A methionine sits on one helix of a bacterial putative pre-16S rRNA nuclease, with a valine and an isoleucine a turn away. This greasy patch and its polar surroundings are the target for the antibody Fv followed here.

Target sequence: MRIMSLDYGDKRIGVAVSDEQGSIAGPLTVIQRESMKKDLQRINELVETYGVARLVVGLPLNMDGSRGETAAKVEKFVNRLKGRVKVPVVYWDERLTSKIAANTLREANARKTRETGTLDKMAAVIILQSYLDQHD

Starting antibody: VH: QVQLVQSGAEVKKPGSSVKVSCKASGYSVYHLFLEWVRQAPGQGLEWMGIIIAMFDIIDYNQRFKGRVTITADESTSTAYMELSSLRSEDTAVYYCARMFLTKAGSLDLWGQGTLVTVSS VL: DIVMTQTPLSLSVTPGQPASISCRSSQSLLYGGYINTLHWYLQKPGQSPQLLIYEVSNRASGVPDRFSGSGSGTDFTLKISRVEAEDVGVYYCMQRWGVPTTFGQGTKLEIK

A model of the two together, with the target as the first chain:
């Protein structure tokens, strides 16, 4: 059962996918955002191509559990996504991301990666691996 | 299912280098958050560094900067820790360990350890 | 570096009696205001360390309920309600708040 994760952003969406056993997350691609319709179509194509059984979308709540503007944008996107794909779409509460995963993202920023979207893919992998580890 | 199997014990002379291997089974080492920890005889545990091969992220404890090199070979599912300019105080058991993200970064799976003895 | 200080460094306990190990950090280990990034390991004689308790108080798989952890911020305690012969070894606390990761000095537990 393959599981896919999305790291939603205004300009880019990071995409990660698991192995068939749903144990290990790996980077897949970055979607350069164009329009809602095209973005959703691209995600559905990936879901079908990789035989994905579930989508996991990171939800960046404030540490006190409240929703900021970013979380609200993610929720609006997911509401549209649920109408486009034929698989369950669930959230991952990003407050549950481990300290070492957070430091890993900080290190990637400090390295000033040369490829557009590397940080987006890394965030998607961390979301997915955290989800898989909890639901093992 | 997942196991970390390390290379055998080594005896080295001061000034030389040692390269310890850690082979992952059940998973590709490429996708693991893999860390190295050492323990001198009768002493505590000392963190050496981390590799996350899928992102080409490698970080070291500053105490070992310049002497330690951590690498991974995806084709053999094996990580390596190389320590150069060895001294007698580098005599230790060297462990590789996997970090578990949802348990607040705890090290839940350890290799069996590799004794490195530095003596003339 | 965050300094982790364990007390005592050695314990000799009669079987069936309780044991308590203290771990103190040089700074708060509370990540994001909610998660104490403190773990406990047991290294039995001749073995690799094994995860005993993660995130202060959660027992790892297969760990008996006679082991319990408590604390927050800078002060943490590992308790064994009734020590058994298999509990012999060295106990380490580990912090995950900062880099480098650091351990306490260890507490050796022996049977009297």
């Amino acid at each position: 059962m393959r599981i896919m994760s999305l790291d939603y952003g205004d300009k880019r969406i990071g995409v990660a996918v698991s192995d068939e056993q749903g144990s290990i997350a790996g980077p897949l691609t970055v979607i350069q955002r164009e329009s809602m319709k095209k973005d959703l179509q691209r995600i559905n194509e990936l879901v079908e191509t990789y035989g994905v059984a579930r989508l996991v979308v990171g939800l960046p709540l404030n540490m006190d559990g409240s929703r900021g503007e970013t979380a609200a944008k993610v929720e609006k996107f997911v509401n549209r996504l649920k109408g486009r794909v034929k698989v369950p779409v669930v959230y991952w509460d990003e407050r549950l991301t481990s300290k070492i995963a957070a430091n890993t993202l900080r290190e990637a920023n400090a390295r000033k990666t040369r490829e557009t979207g590397t940080l987006d893919k890394m965030a998607a992998v961390i979301i997915l691996q955290s989800y898989l580890d909890q639901h093992d | 299912q997942v196991q970390l199997v390390q290379s055998g014990a080594e005896v080295k002379k001061p000034g030389s280098s040692v390269k310890v291997s850690c082979k992952a089974s059940g998973y590709s080492v490429y996708h693991l958050f893999l860390e190295w920890v050492r323990q001198a005889p009768g002493q505590g545990l000392e963190w050496m560094g981390i590799i996350i091969a899928m992102f080409d992220i490698i970080d070291y404890n500053q105490r070992f900067k310049g002497r330690v090199t951590i690498t991974a070979d995806e084709s053999t599912s094996t990580a390596y820790m190389e320590l150069s300019s060895l001294r007698s105080e580098d005599t230790a058991v060297y462990y590789c360990a996997r970090m578990f993200l949802t348990k607040a970064g705890s090290l839940d799976l350890w290799g069996q350890g590799t004794l490195v003895t530095v003596s003339s | 570096d965050i300094v982790m200080t364990q007390t005592p460094l050695s314990l000799s306990v009669t079987p069936g009696q309780p044991a308590s190990i203290s771990c103190r950090s040089s700074q708060s280990l509370l990540y994001g205001g909610y998660i104490n990034t403190l773990h406990w390991y047991l290294q039995k004689p001749g073995q690799s360390p094994q995860l005993l308790i993660y995130e202060v108080s959660n027992r790892a798989s297969g760990v008996p309920d006679r082991f319990s952890g408590s604390g927050s911020g800078t002060d943490f305690t590992l308790k064994i309600s009734r020590v058994e012969a298999e509990d012999v070894g060295v106990y380490y606390c580990m912090q995950r708040w900062g880099v480098p990761t650091t351990f306490g000095q260890g507490t050796k537990l022996e049977i009297k």

All structures and outcomes are computed, not measured: each effect comes from comparing how a structure predictor rates two interfaces. Numbering is sequential along each chain, and antibody residues are marked heavy-chain or light-chain. Each mutant is compared with the parent sequence, meaning the best design so far.

## Heavy-chain F55→L

Heavy-chain F55, in CDR-H2, rests against target M122 and V125. With leucine there, predicted affinity decreases. The mutant has no reliable modelled pose, so its contacts are unknown, but leucine may cover this patch less well than a flat ring.

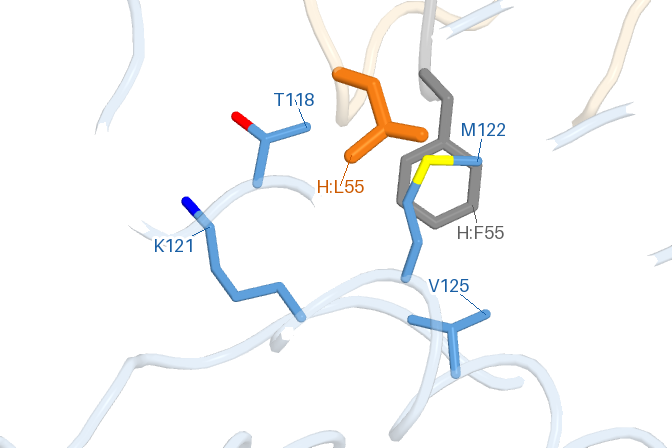
Heavy-chain F55→L, with the old side chain gray, the new one orange, and target T118, K121, M122 and V125 blue. Each close-up shows one of several predicted models, with close polar atoms joined by dashes; the text counts only contacts that most of the models share.

## Light-chain W97→D

In CDR-L3, light-chain W97 lies against target K99 and makes a backbone hydrogen bond to it. The aspartate mutant ranks about level with the parent sequence and is not kept.

Aspartate forms a salt bridge with the same lysine, while heavy-chain T102 gains contact with target W92, and light-chain I35 with target M63. Charge pairing seems to be an even trade for aromatic packing.

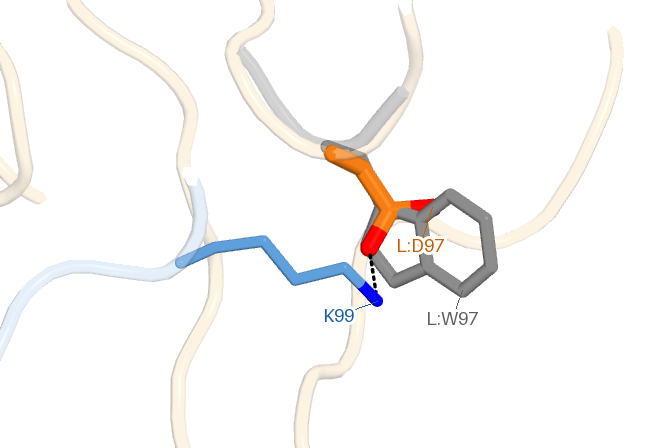
Light-chain W97→D beside target K99.

## Light-chain I35→G

Light-chain I35, in CDR-L1, only grazes target R95. Replacing it with glycine is expected to reduce affinity, and no dependable pose emerges. So faint a contact hardly explains the loss; perhaps glycine makes the loop too flexible.

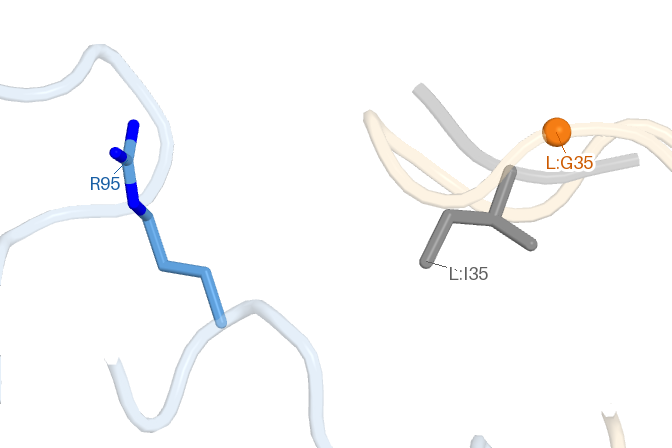
Light-chain I35→G near target R95.

## Heavy-chain F55→M

Methionine now replaces the heavy-chain ring that meets target M122 and V125. This mutant ranks lower and cannot be placed on the target with confidence. As with leucine, hydrophobicity alone appears insufficient without phenylalanine's shape.

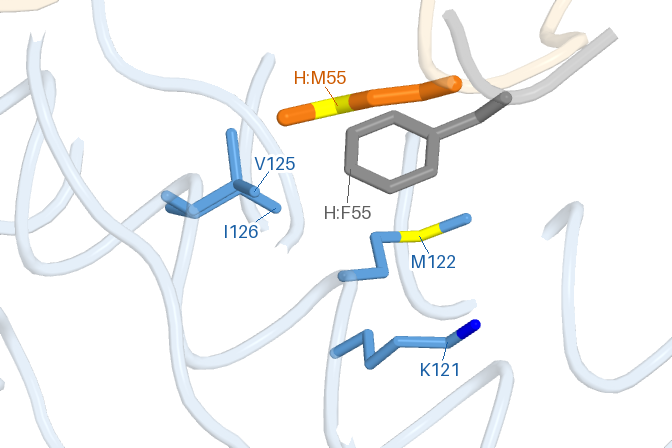
Heavy-chain F55→M laid onto the earlier design's pose, with target K121, M122, V125 and I126.

## Heavy-chain T102→S

Heavy-chain T102, in CDR-H3, touches target S130, D133 and Q134 along a helix. Serine keeps the hydroxyl and drops a methyl group. Predicted affinity increases, and this mutant becomes the parent sequence.

Serine retains only the contact with target S130, so added packing is not the explanation. A smaller, unbranched residue may let the loop settle more comfortably against the helix.

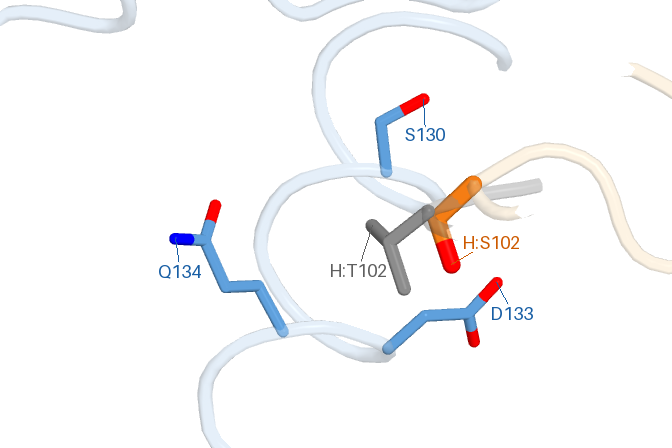
Heavy-chain T102→S with target S130, D133 and Q134.

## Heavy-chain D59→W

Heavy-chain D59, in CDR-H2, forms a salt bridge with target R111 but also sits near the negative charge of target E107. Tryptophan leaves predicted affinity essentially unchanged, so the aspartate stays.

The new ring lies against target E107 and A108. Elsewhere, heavy-chain G105 gains a backbone hydrogen bond to target S98, and heavy-chain M99 loses touch with target I100. New packing and relief from repulsion may simply offset the lost interactions.

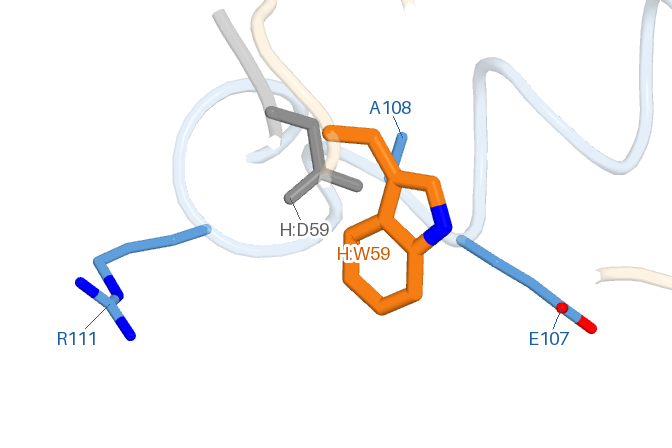
Heavy-chain D59→W with target E107, A108 and R111.

## Heavy-chain L101→F

In CDR-H3, heavy-chain L101 contacts target A101 and Q129. Phenylalanine here is expected to enhance affinity, and the mutation is carried forward.

The ring reaches target I100, I126, Q129 and S130, spanning two helices. Heavy-chain I57 also picks up target L105, while light-chain R96 and V99 engage target N103 through a backbone hydrogen bond and packing, respectively. The larger side chain probably fills the partly hydrophobic space between the helices more completely.

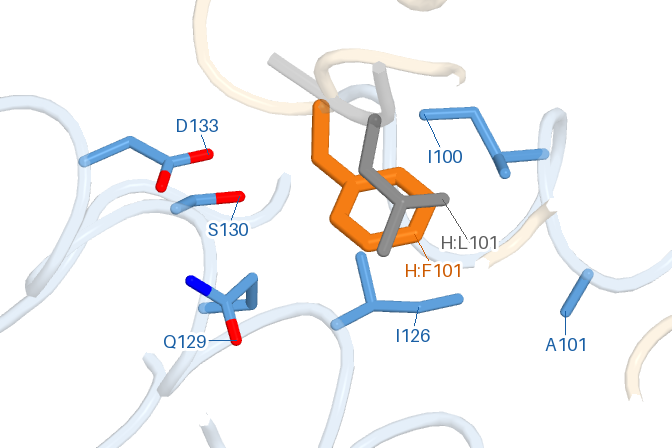
Heavy-chain L101→F among target I100, A101, I126, Q129, S130 and D133.

## Heavy-chain D59→E

In the current parent sequence, heavy-chain D59 has no consistent partner on the target. Lengthening it to glutamate makes no appreciable difference to the ranking, and the mutation is left behind.

Glutamate hydrogen bonds to the backbone of target E107 but also approaches that residue's negative charge. The two effects plausibly cancel.

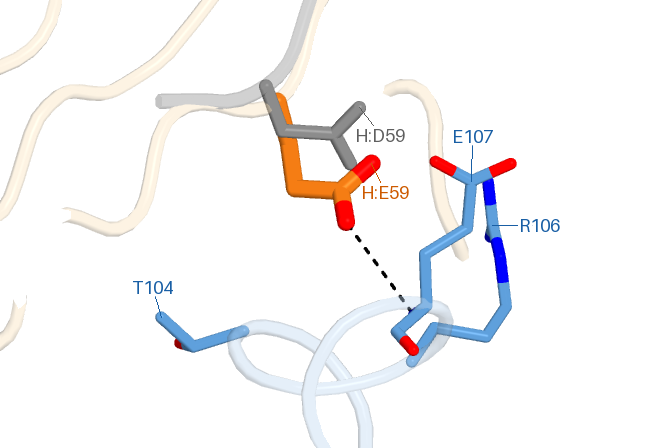
Heavy-chain D59→E near target T104, R106 and E107.

## Heavy-chain H31→L

Heavy-chain H31, in CDR-H1, leans on I24 in a target loop. The leucine mutant ranks higher and takes over as the parent sequence.

Leucine touches the same isoleucine and is probably a better match for it than polar histidine. Other shifts may contribute: heavy-chain I52 moves from target T104 to L105, and heavy-chain F101 adds target A101. Meanwhile, heavy-chain Y27 and M99 lose contact with target S23 and I100, respectively.

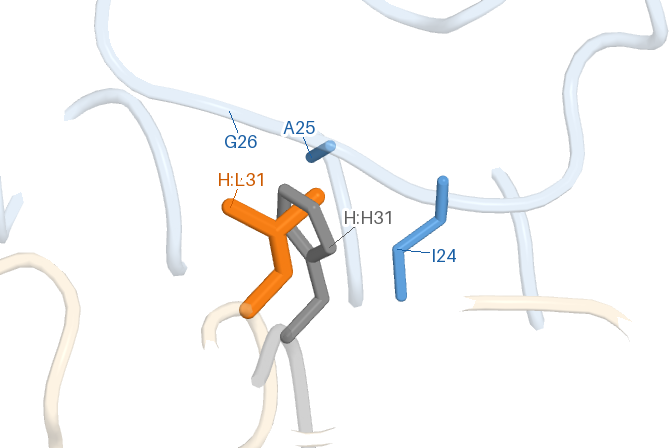
Heavy-chain H31→L beside target I24, A25 and G26.

## Heavy-chain I58→T

Heavy-chain I58, in CDR-H2, makes no persistent contact with the target. Predicted affinity holds steady with threonine, and the parent sequence stands.

The mutated residue makes a backbone hydrogen bond to target N109, and heavy-chain F33 meets target M122. The new bond may be worth little more than the bonds to water it replaces.

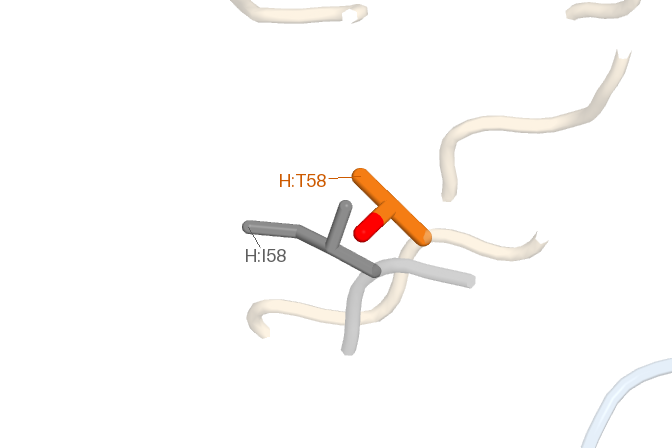
Heavy-chain I58→T, with no target residue close enough to draw.

## Heavy-chain G105→D

Heavy-chain G105, in CDR-H3, just brushes target I100. Introducing aspartate is expected to reduce affinity.

The aspartate presses against target S98 and I100, hydrogen bonding to S98 and to the target backbone at K99 and I100. However, the antibody shifts. It gains contacts with target I24 and T104, but heavy-chain F33, I52 and F101 lose target I126, L105 and I100, respectively. Making room for a charged side chain seems to cost more in hydrophobic packing than the new bonds repay.

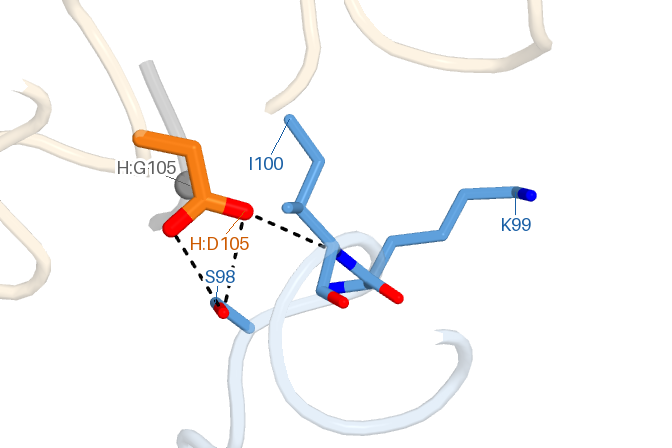
Heavy-chain G105→D with target S98, K99 and I100.

## Heavy-chain F55→W

Heavy-chain F55 now nestles among target P27, K121, M122 and V125. With tryptophan, predicted affinity decreases sharply, and the model finds no trustworthy pose.

The double ring may be too bulky. Taken with leucine and methionine, this suggests a site that selects for both the size and the shape of phenylalanine.

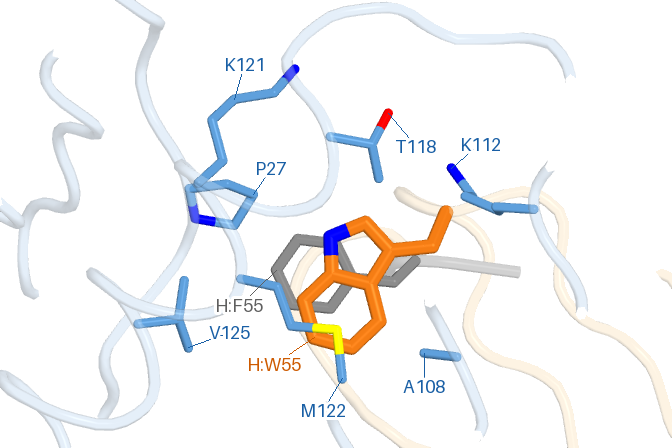
Heavy-chain F55→W amid target residues including P27, K121, M122 and V125.

## Heavy-chain F101→V

In the parent sequence, heavy-chain F101 sits against target T97, I100, A101 and I126. The valine mutant ranks far lower.

Valine only skims the target, and the pose changes. Light-chain R96 gains target I100, but light-chain I35 leaves target M63, and the salt bridge from heavy-chain R98 to target D133 breaks. Phenylalanine outranks both leucine and valine here, probably because it has the bulk to fill the gap between the helices.

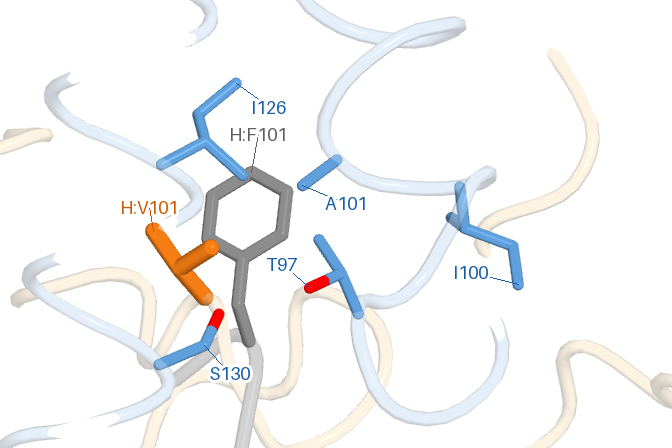
Heavy-chain F101→V with target T97, I100, A101, I126 and S130.

## Heavy-chain R98→Y

Heavy-chain R98, at the base of CDR-H3, pairs its positive charge with target D133. Predicted affinity decreases when tyrosine takes its place.

Tyrosine makes only glancing contact with target I24, Q129 and D133. Heavy-chain Y27 gains a hydrogen bond and packing with target S23, heavy-chain I52 slips from target L105 to T104, and heavy-chain F101 loses target A101. The missing salt bridge is the likeliest cause of the drop.

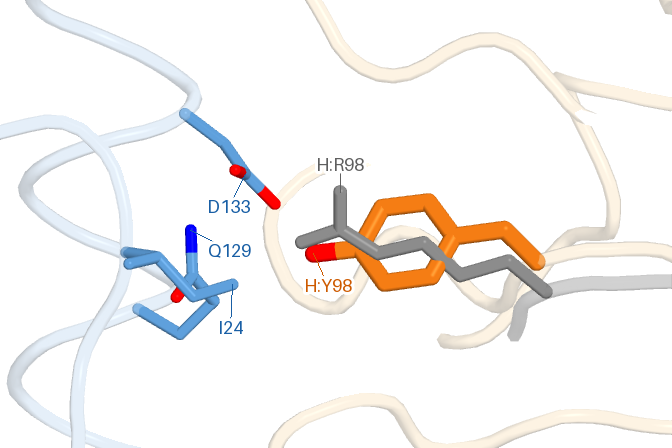
Heavy-chain R98→Y near target I24, Q129 and D133.

## Heavy-chain R98→S

This mutation swaps the same arginine, the partner of target D133, for a small polar residue. It is expected to reduce affinity greatly, and the pose is too uncertain to read contacts from. Serine and tyrosine both remove the charge, but serine also gives up bulk that may support the loop.

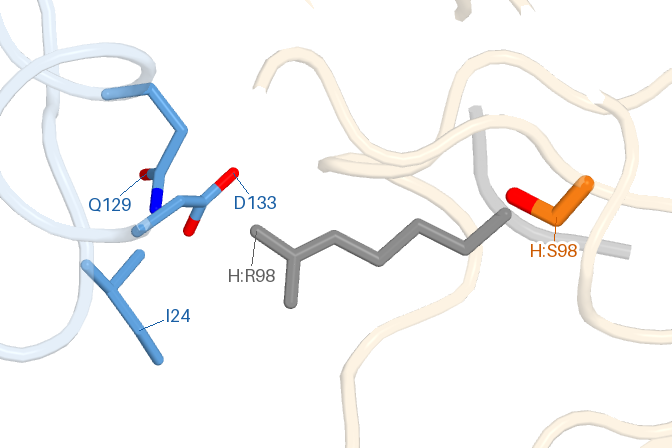
Heavy-chain R98→S near target I24, Q129 and D133.

## The final design

The best design carries heavy-chain H31→L/L101→F/T102→S. It ranks far higher than the starting antibody, and its interface is predicted with confidence.

Final antibody: VH: QVQLVQSGAEVKKPGSSVKVSCKASGYSVYLLFLEWVRQAPGQGLEWMGIIIAMFDIIDYNQRFKGRVTITADESTSTAYMELSSLRSEDTAVYYCARMFFSKAGSLDLWGQGTLVTVSS VL: DIVMTQTPLSLSVTPGQPASISCRSSQSLLYGGYINTLHWYLQKPGQSPQLLIYEVSNRASGVPDRFSGSGSGTDFTLKISRVEAEDVGVYYCMQRWGVPTTFGQGTKLEIK

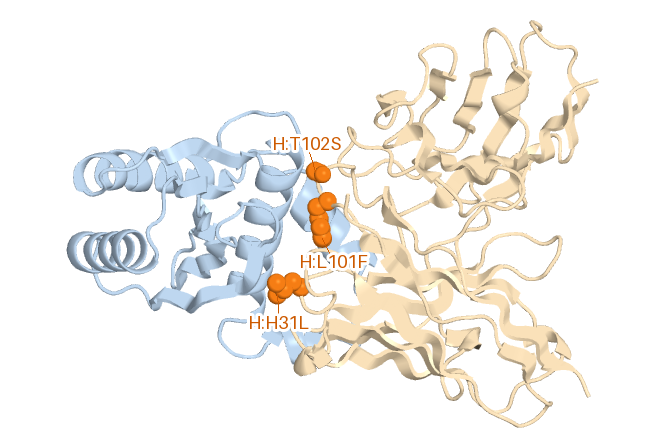
The final complex, with the target pale blue, the antibody pale orange, and side chains that differ from the start as orange spheres.

## What this target wants

The predictions favor an interface built around two phenylalanines and a salt bridge. Heavy-chain F55 covers the patch around target M122 and V125, heavy-chain F101 fits between target I100 and I126, and heavy-chain R98 supplies a long, positive side chain for target D133. Around these, they prefer a nonpolar leucine at heavy-chain 31 against target I24 and a small serine at heavy-chain 102 beside target S130. They also favor keeping light-chain I35, which ends up against target M63 and L96.

Heavy-chain 58 and 59 and light-chain 97 tolerate the mutations tried, though new polar contacts there bring no predicted gain. The changes the predictions argue against are replacing either phenylalanine with a smaller side chain, enlarging heavy-chain F55 to tryptophan, removing the arginine, cutting light-chain I35 to glycine, and putting aspartate in place of heavy-chain G105.